Interviewer: How does an antibody grip a helical surface where exposed leucines sit beside lysine, glutamine and asparagine?

Designer: It has to cover the greasy side chains while giving hydrogen-bond partners to the polar ones it buries. Here the surface belongs to endoribonuclease VapD from Mycoplasmatota. Nothing is measured: all structures and effects on binding are a model's predictions.

Interviewer: The target sequence is MYGLVFYLKKEILIREYGKGEANYKQAYEDVRDILRHYGFHWLSNSFYFSRSINNLLQITKALQHIKTIPWFKKSLVSLHVFKMEDLSNFTEYIIDEK

The starting antibody Fv is VH: QVQLVQSGAEVKKPGASVKVSCKASGYTFTDDNINWVRQAPGQGLEWMGLIILIFSDTNYAQKLQGRVTMTTDTSTSTAYMELRSLRSDDTAVYYCARDFSPTRREYWGQGTLVTVSS VL: DIQMTQSPSSLSASVGDRVTITCKASQNVNDDLGWYQQKPGKAPKRLIYSASRLESGVPSRFSGSGSGTEFTLTISNLQPEDFATYYCQQDYDVPLTFGQGTKLEIK

Predicted structure:
């Protein structure tokens, strides 16, 4: 199971995405659509995961695709790919009073 | 212009090894995906393995696991495929193919005939 | 492993004909499917990538369609140079697997 996380510099993203200061959040939806094609599902913020990807081929394709996007490259601060053993949801555990 | 040139035909005996080279010219590659594919006489295409250069990751066909090694020399833009413990059913034309990425053009070497006979 | 099954295994056609070759994957491969042409004694040549996108320099009489598990290569207005063997290949997951091939012969 693989994860992918990135951080974009907001002021650079607003400039380079070119849809105005009110619409820059569409850039994150565009990235989400791209990553979904390669089997990555959005978890929170700019954190993505995949249970279906068991090799580096789809990850490579995703990275090669993102590398072609000028506004993403120019606003990118960091991007990491990592292998995960498990992903567990403790939300209900935390909120549950019992 | 990108060209992939493979090493010449080889005749081998059972139990020997063969190492096929695949040199790129007109292109210096550092992030290519490199596939090796073989074709026995009169048969279809058989995928042998893949090198993903950006991760230094190598994947082999299960039936070849333990007998095949795929390597690269980036200083010469050359990929290598070594097949050990050769059998008569390893007689085939061996191809290298580079850049299976949907955003890049795919190039194939001319093929290398390897004949395994006693 | 993802099995790729082509049909038909061979067909005969005349210059000017329209032919259709199908490829079925044993599981979802999204649009990660290529179509290859191979002539005797030559390396394969990719015609279609991402199921429907033409490779540079490939004539528009070639077209690909489909997604998921079922894919089609269509060749319209067949030319003498189109008589060859055609393969599909999935590049969704390793091992990358080819179909068994379809031989297109002149009638």

Numbering is sequential along each chain. Antibody residues are marked heavy or light, and the rest are the target's. Each round is compared with the parent sequence, the best so far.

We begin with heavy Ile54 to Leu, light Asn30 to Asp and light Val94 to Pro. What do the originals touch?

Designer: Heavy Ile54 grazes Thr60 and Leu63, light Asn30 grazes His37, and light Val94 rests on Asn55. The variant is predicted to bind far worse, with no reliable pose. Proline may distort CDR-L3, though the three edits cannot be separated.

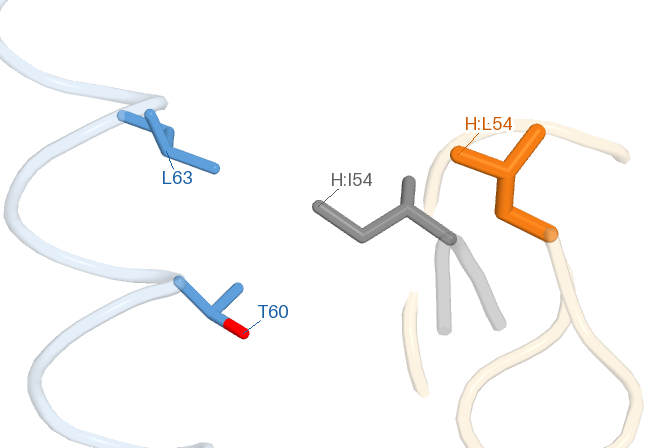
Heavy Ile54 to Leu near Thr60 and Leu63, laid on the parent pose, with old side chains gray, new ones orange and target residues blue. These views use one predicted model apiece and draw its polar contacts as dashes; only those that persist from model to model count as bonds in the text.

Interviewer: What about heavy Phe55 to Asn with light Val94 to Pro?

Designer: Heavy Phe55, in CDR-H2, covers Leu56, Ile59 and Leu63, while light Val94 meets Asn55. The pair is predicted to be strongly deleterious. No dependable pose emerges; a small amide probably covers that hydrophobic patch poorly, but the proline is also suspect.

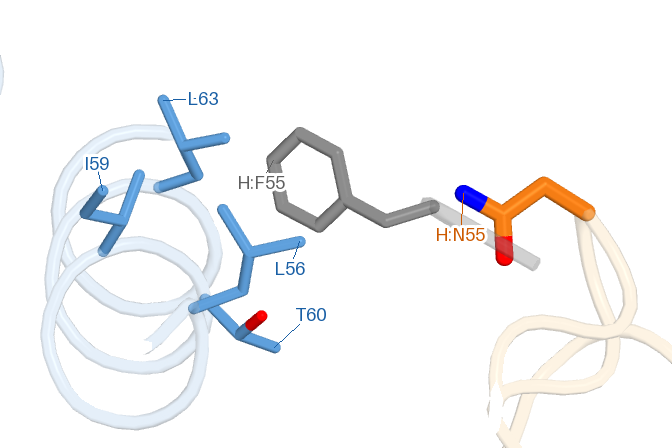
Heavy Phe55 to Asn, laid on the parent pose beside Leu56, Ile59 and Leu63.

Interviewer: And heavy Leu50 to Asn, light Asp32 to Met and light Asp91 to Ser?

Designer: Heavy Leu50 brushes Leu57. Both aspartates form salt bridges with Lys61, and light Asp32 also hydrogen-bonds to Gln58. Predicted binding is far worse, and the pose is unresolved. Removing both acids plausibly leaves the lysine's charge uncompensated.

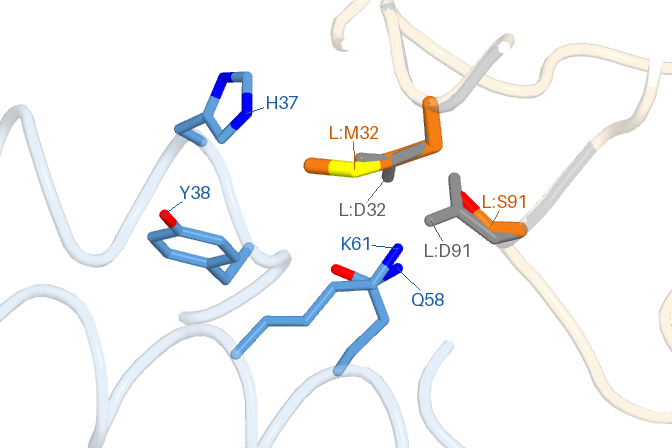
Light Asp91 to Ser and light Asp32 to Met, laid on the parent pose near Gln58 and Lys61.

Interviewer: Next come heavy Phe55 to Leu, heavy Asp57 to Tyr and heavy Ser101 to Pro.

Designer: Heavy Phe55 covers the hydrophobic patch, heavy Asp57 lies against Leu56, and heavy Ser101 hydrogen-bonds to Gln64. Together the edits are predicted to be highly deleterious, leaving no trustworthy pose. Leucine may be too small to replace the ring, or tyrosine may crowd it.

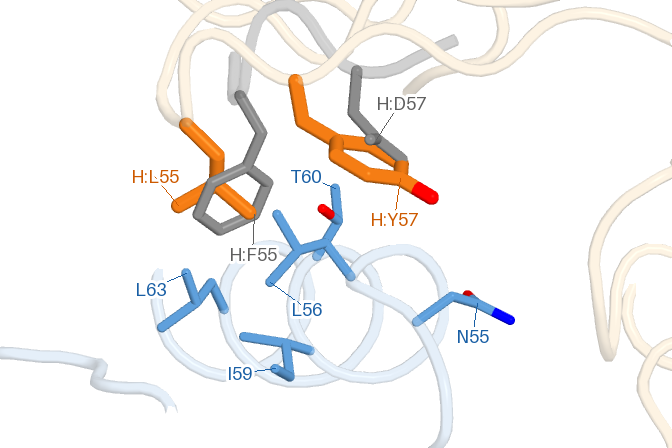
Heavy Phe55 to Leu and heavy Asp57 to Tyr near Leu56, Ile59 and Leu63.

Interviewer: Suppose heavy Ser101 to Pro comes with light Asp32 to Gln?

Designer: These originals bond to Gln64 and to Gln58 and Lys61, respectively. This variant is predicted to bind better and becomes the parent sequence. Heavy Pro101 packs against Gln64, which gains a hydrogen bond from the heavy Asp31 backbone. Light Gln32 hydrogen-bonds to Gln58 and Lys61. Proline may stiffen CDR-H3, and one acid, light Asp91, seems enough for the lysine.

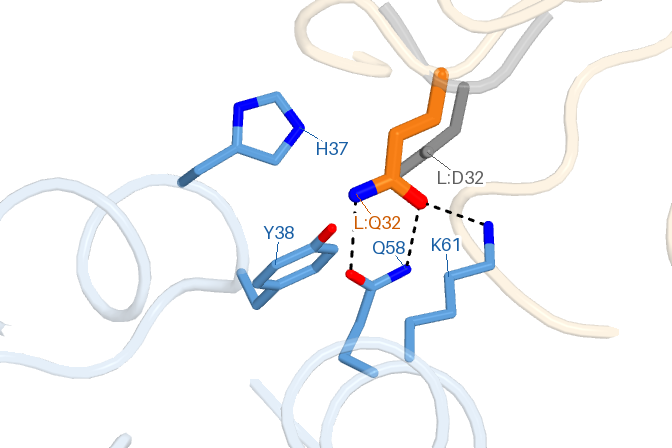
Light Asp32 to Gln among His37, Tyr38, Gln58 and Lys61.

Interviewer: Now light Asn30 to Phe, light Asp31 to Asn and light Asp93 to Asn?

Designer: Light Asn30 skims His37, light Asp31 hydrogen-bonds to it, and light Asp93 bonds to Asn55. The set is predicted to be beneficial, and all three carry forward. Light Phe30 lies on Gly39 and light Asn31 on His37. Light Asn93 bonds to the Ser52 and Asn54 backbone and packs against Ile53. Light Gln32 trades its Gln58 bond for the His37 backbone, and heavy Asp31 loses a salt bridge to Lys67. Amides can donate hydrogen bonds as well as accept them, which may suit exposed backbone.

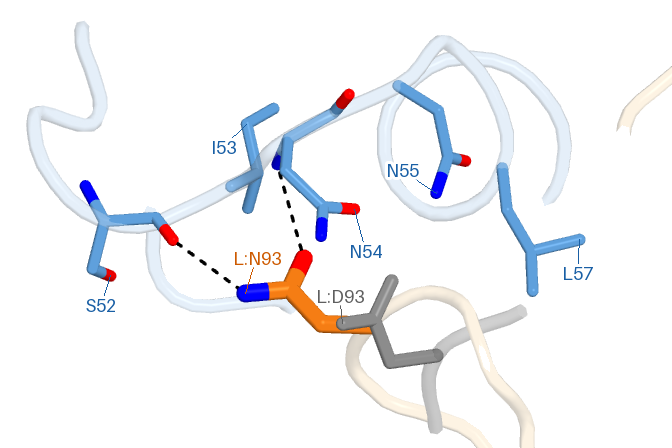
Light Asp93 to Asn beside Ser52, Ile53, Asn54 and Asn55.

Interviewer: How do heavy Arg104 to Gly and light Val94 to Leu fare?

Designer: Heavy Arg104 has no stable target contact; light Val94 touches Asn55 and bonds through its backbone to Asn54. The prediction is worse binding. Leucine keeps both contacts, and light Asn93 adds a bond to Asn55, so the contacts offer no explanation. Glycine might loosen CDR-H3.

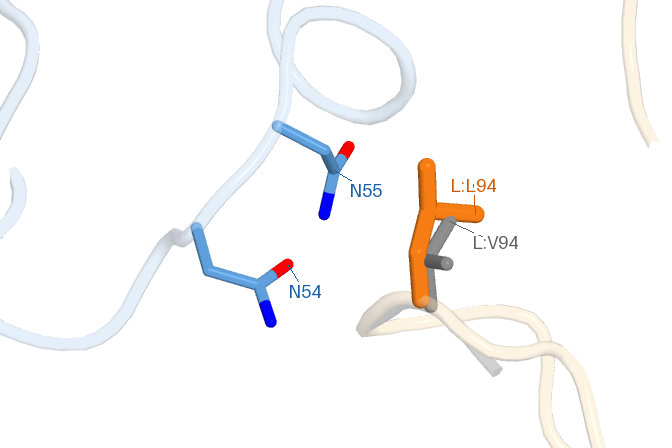
Light Val94 to Leu next to Asn54 and Asn55.

Interviewer: Take heavy Asn33 to His with light Tyr92 to Asn.

Designer: Heavy Asn33 hydrogen-bonds to Gln64. Light Tyr92 spans Gly39, Ser52, Ile53 and Gln58, bonding to Ser52 and Gln58. This pairing is predicted to bind far worse. Histidine keeps its bond and adds packing on Leu57, Thr60 and Lys61, but light Asn92 retains only a Gln58 bond, and heavy Phe55 loses Leu63. Losing the tyrosine's broad surface is the likelier cause.

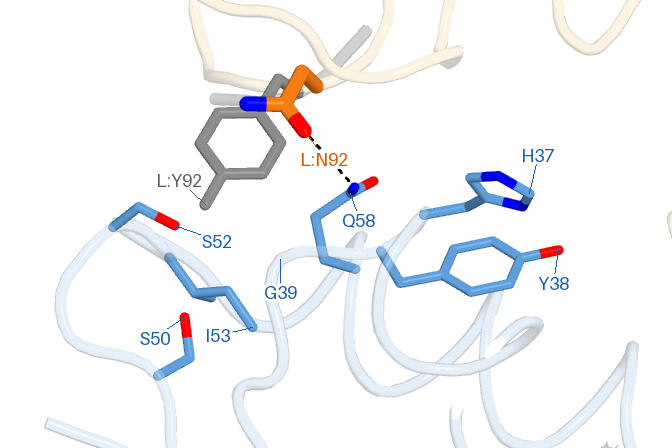
Light Tyr92 to Asn amid Gly39, Ser52, Ile53 and Gln58.

Interviewer: What if heavy Thr103 to Asp joins heavy Arg104 to Gly and light Val94 to Leu?

Designer: Neither heavy residue steadily touches the target, while light Val94 meets Asn54 and Asn55. The trio is predicted to be deleterious. Leucine preserves those contacts and heavy Asp31 regains Lys67, but light Tyr92 loses packing on Ser52, as does light Leu96 on Leu57. CDR-L3 may sit less snugly.

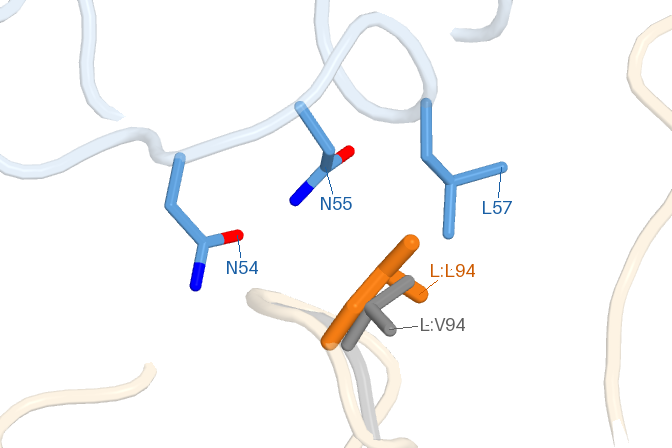
Light Val94 to Leu with Asn54, Asn55 and Leu57.

Interviewer: Then heavy Leu53 to Gln, heavy Ile54 to Leu and heavy Thr58 to Ile?

Designer: Only heavy Ile54 makes a lasting contact, with Thr60. Predicted binding improves, making this the parent sequence. Heavy Leu54 still meets Thr60 and the other two stay clear, so the contacts do not explain the gain. CDR-H2 may simply settle better.

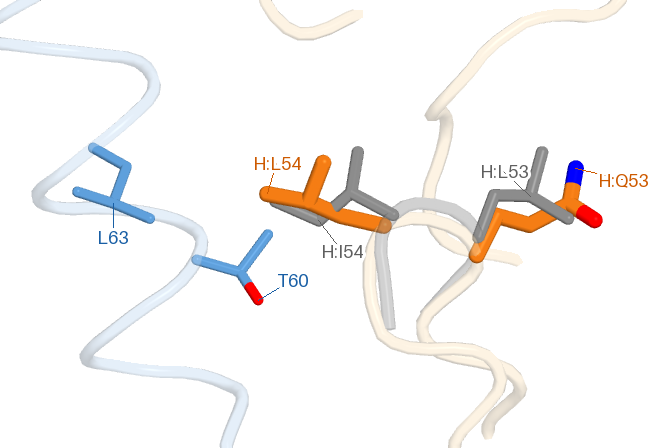
Heavy Ile54 to Leu and heavy Leu53 to Gln, with Thr60 and Leu63.

Interviewer: Consider heavy Leu54 to Ile, heavy Asn59 to Tyr and light Asp91 to Glu.

Designer: Heavy Leu54 rests on Thr60 and heavy Asn59 brushes Asn55. Light Asp91 salt-bridges Lys61 and makes backbone bonds to it and Gln58. A strongly deleterious effect is predicted. Isoleucine keeps Thr60, and tyrosine adds contacts with Asn55 and Leu56. Glutamate keeps the salt bridge but drops the backbone bond to Lys61, while light Asn31 loses His37 and heavy Phe55 loses Leu63. The longer side chains may push the interface out of alignment.

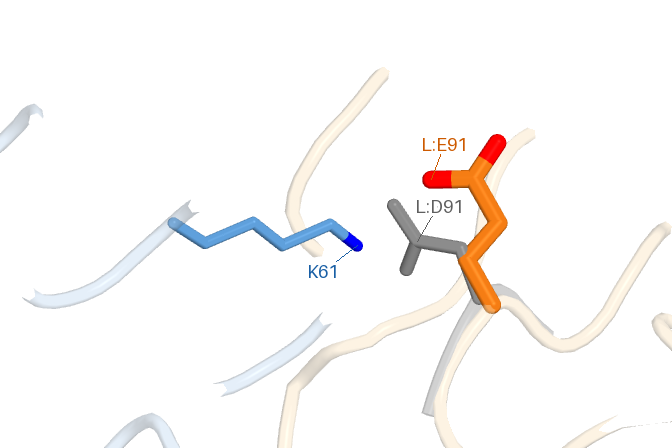
Light Asp91 to Glu facing Lys61.

Interviewer: What of heavy Leu54 to Phe, light Phe30 to Thr and light Asn93 to Ile?

Designer: The originals touch Thr60, Gly39 and the Ser52 to Asn54 loop, respectively. The variant is predicted to bind much worse. The pose shifts: heavy Phe54 only grazes Leu63, light Thr30 bonds to the His37 backbone, and light Ile93 hardly reaches the loop. An isoleucine side chain cannot hydrogen-bond, which probably contributes.

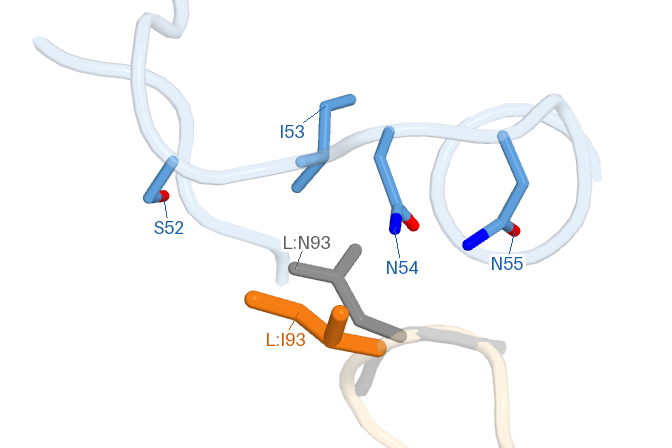
Light Asn93 to Ile beside Ser52, Ile53 and Asn54.

Interviewer: And heavy Asp31 to Ser, heavy Leu54 to Ile and heavy Phe55 to Glu?

Designer: Heavy Asp31 skims Gln64, heavy Leu54 meets Thr60, and heavy Phe55 covers Leu56, Ile59, Thr60 and Leu63. These edits are predicted to be severely deleterious, with no credible pose. Burying a charge against hydrocarbon is the likeliest cost.

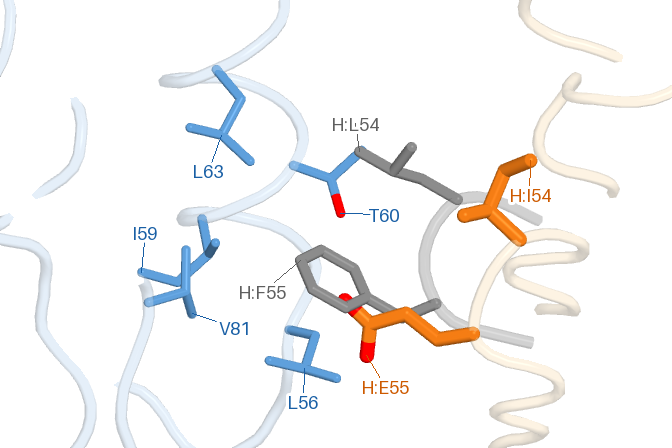
Heavy Phe55 to Glu and heavy Leu54 to Ile, laid on the parent pose near Leu56, Ile59, Thr60 and Leu63.

Interviewer: How about heavy Asn33 to Leu with heavy Ser56 to Arg?

Designer: Heavy Asn33 now only brushes Leu57, Thr60 and Gln64; heavy Ser56 has no steady partner. The pair is predicted to be neutral, so the parent sequence stays. Leucine packs on Leu57 and arginine finds no partner, suggesting some tolerance here.

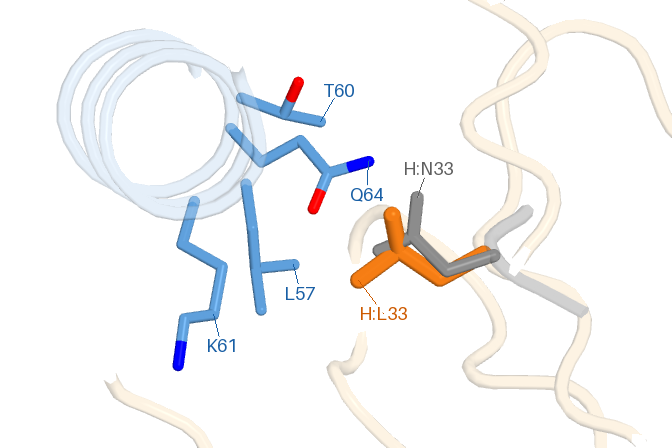
Heavy Asn33 to Leu near Leu57, Thr60 and Gln64.

Interviewer: And heavy Phe55 to Trp with light Asn93 to Arg?

Designer: Heavy Phe55 covers the patch around Ile59, and light Asn93 bonds to the Ser52 and Asn54 backbone. Predicted binding falls sharply, and no convincing pose remains. Either larger side chain may overfill its site.

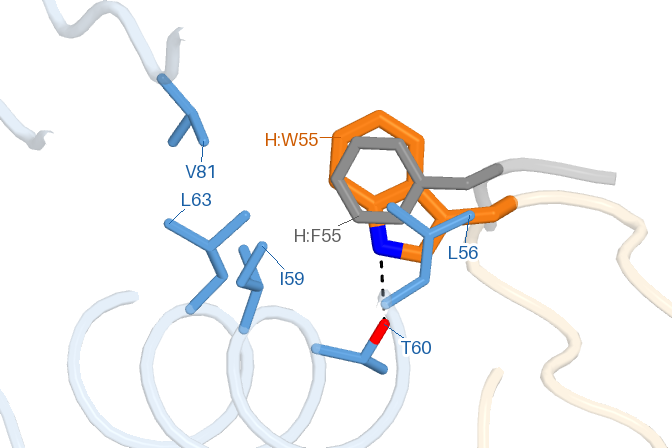
Heavy Phe55 to Trp against Leu56, Ile59, Thr60 and Leu63.

Interviewer: Which design comes out best?

Designer: The one from round ten, which also carries the edits of rounds five and six. It is predicted to bind far better than the start, with moderate confidence in its interface. Its sequence is VH: QVQLVQSGAEVKKPGASVKVSCKASGYTFTDDNINWVRQAPGQGLEWMGLIIQLFSDINYAQKLQGRVTMTTDTSTSTAYMELRSLRSDDTAVYYCARDFPPTRREYWGQGTLVTVSS VL: DIQMTQSPSSLSASVGDRVTITCKASQNVFNQLGWYQQKPGKAPKRLIYSASRLESGVPSRFSGSGSGTEFTLTISNLQPEDFATYYCQQDYNVPLTFGQGTKLEIK

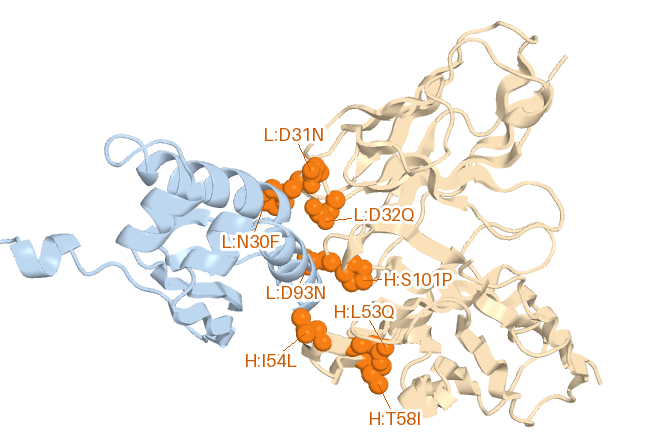
The final complex, with the target pale blue, the antibody pale orange and changed side chains as orange spheres.

Interviewer: So what does this target want?

Designer: The predictions favor hydrophobic cover from Leu56 to Leu63, supplied by heavy Phe55 alongside heavy Leu50, Ile52 and Leu54, with heavy Pro101 against Gln64. For Lys61 they favor a short acid, light Asp91, beside neutral light Gln32. The target's loops suit the rings of light Phe30 and Tyr92, the amide of light Asn93 and compact light Val94, while light Asn31 meets His37.

They disfavor variants that replace heavy Phe55, shrink light Tyr92, remove or lengthen light Asp91, or put a bulky or greasy residue at light 93. The same goes for proline or leucine at light 94 and glycine at heavy 104. Every round combines edits, so each single-residue preference remains an inference.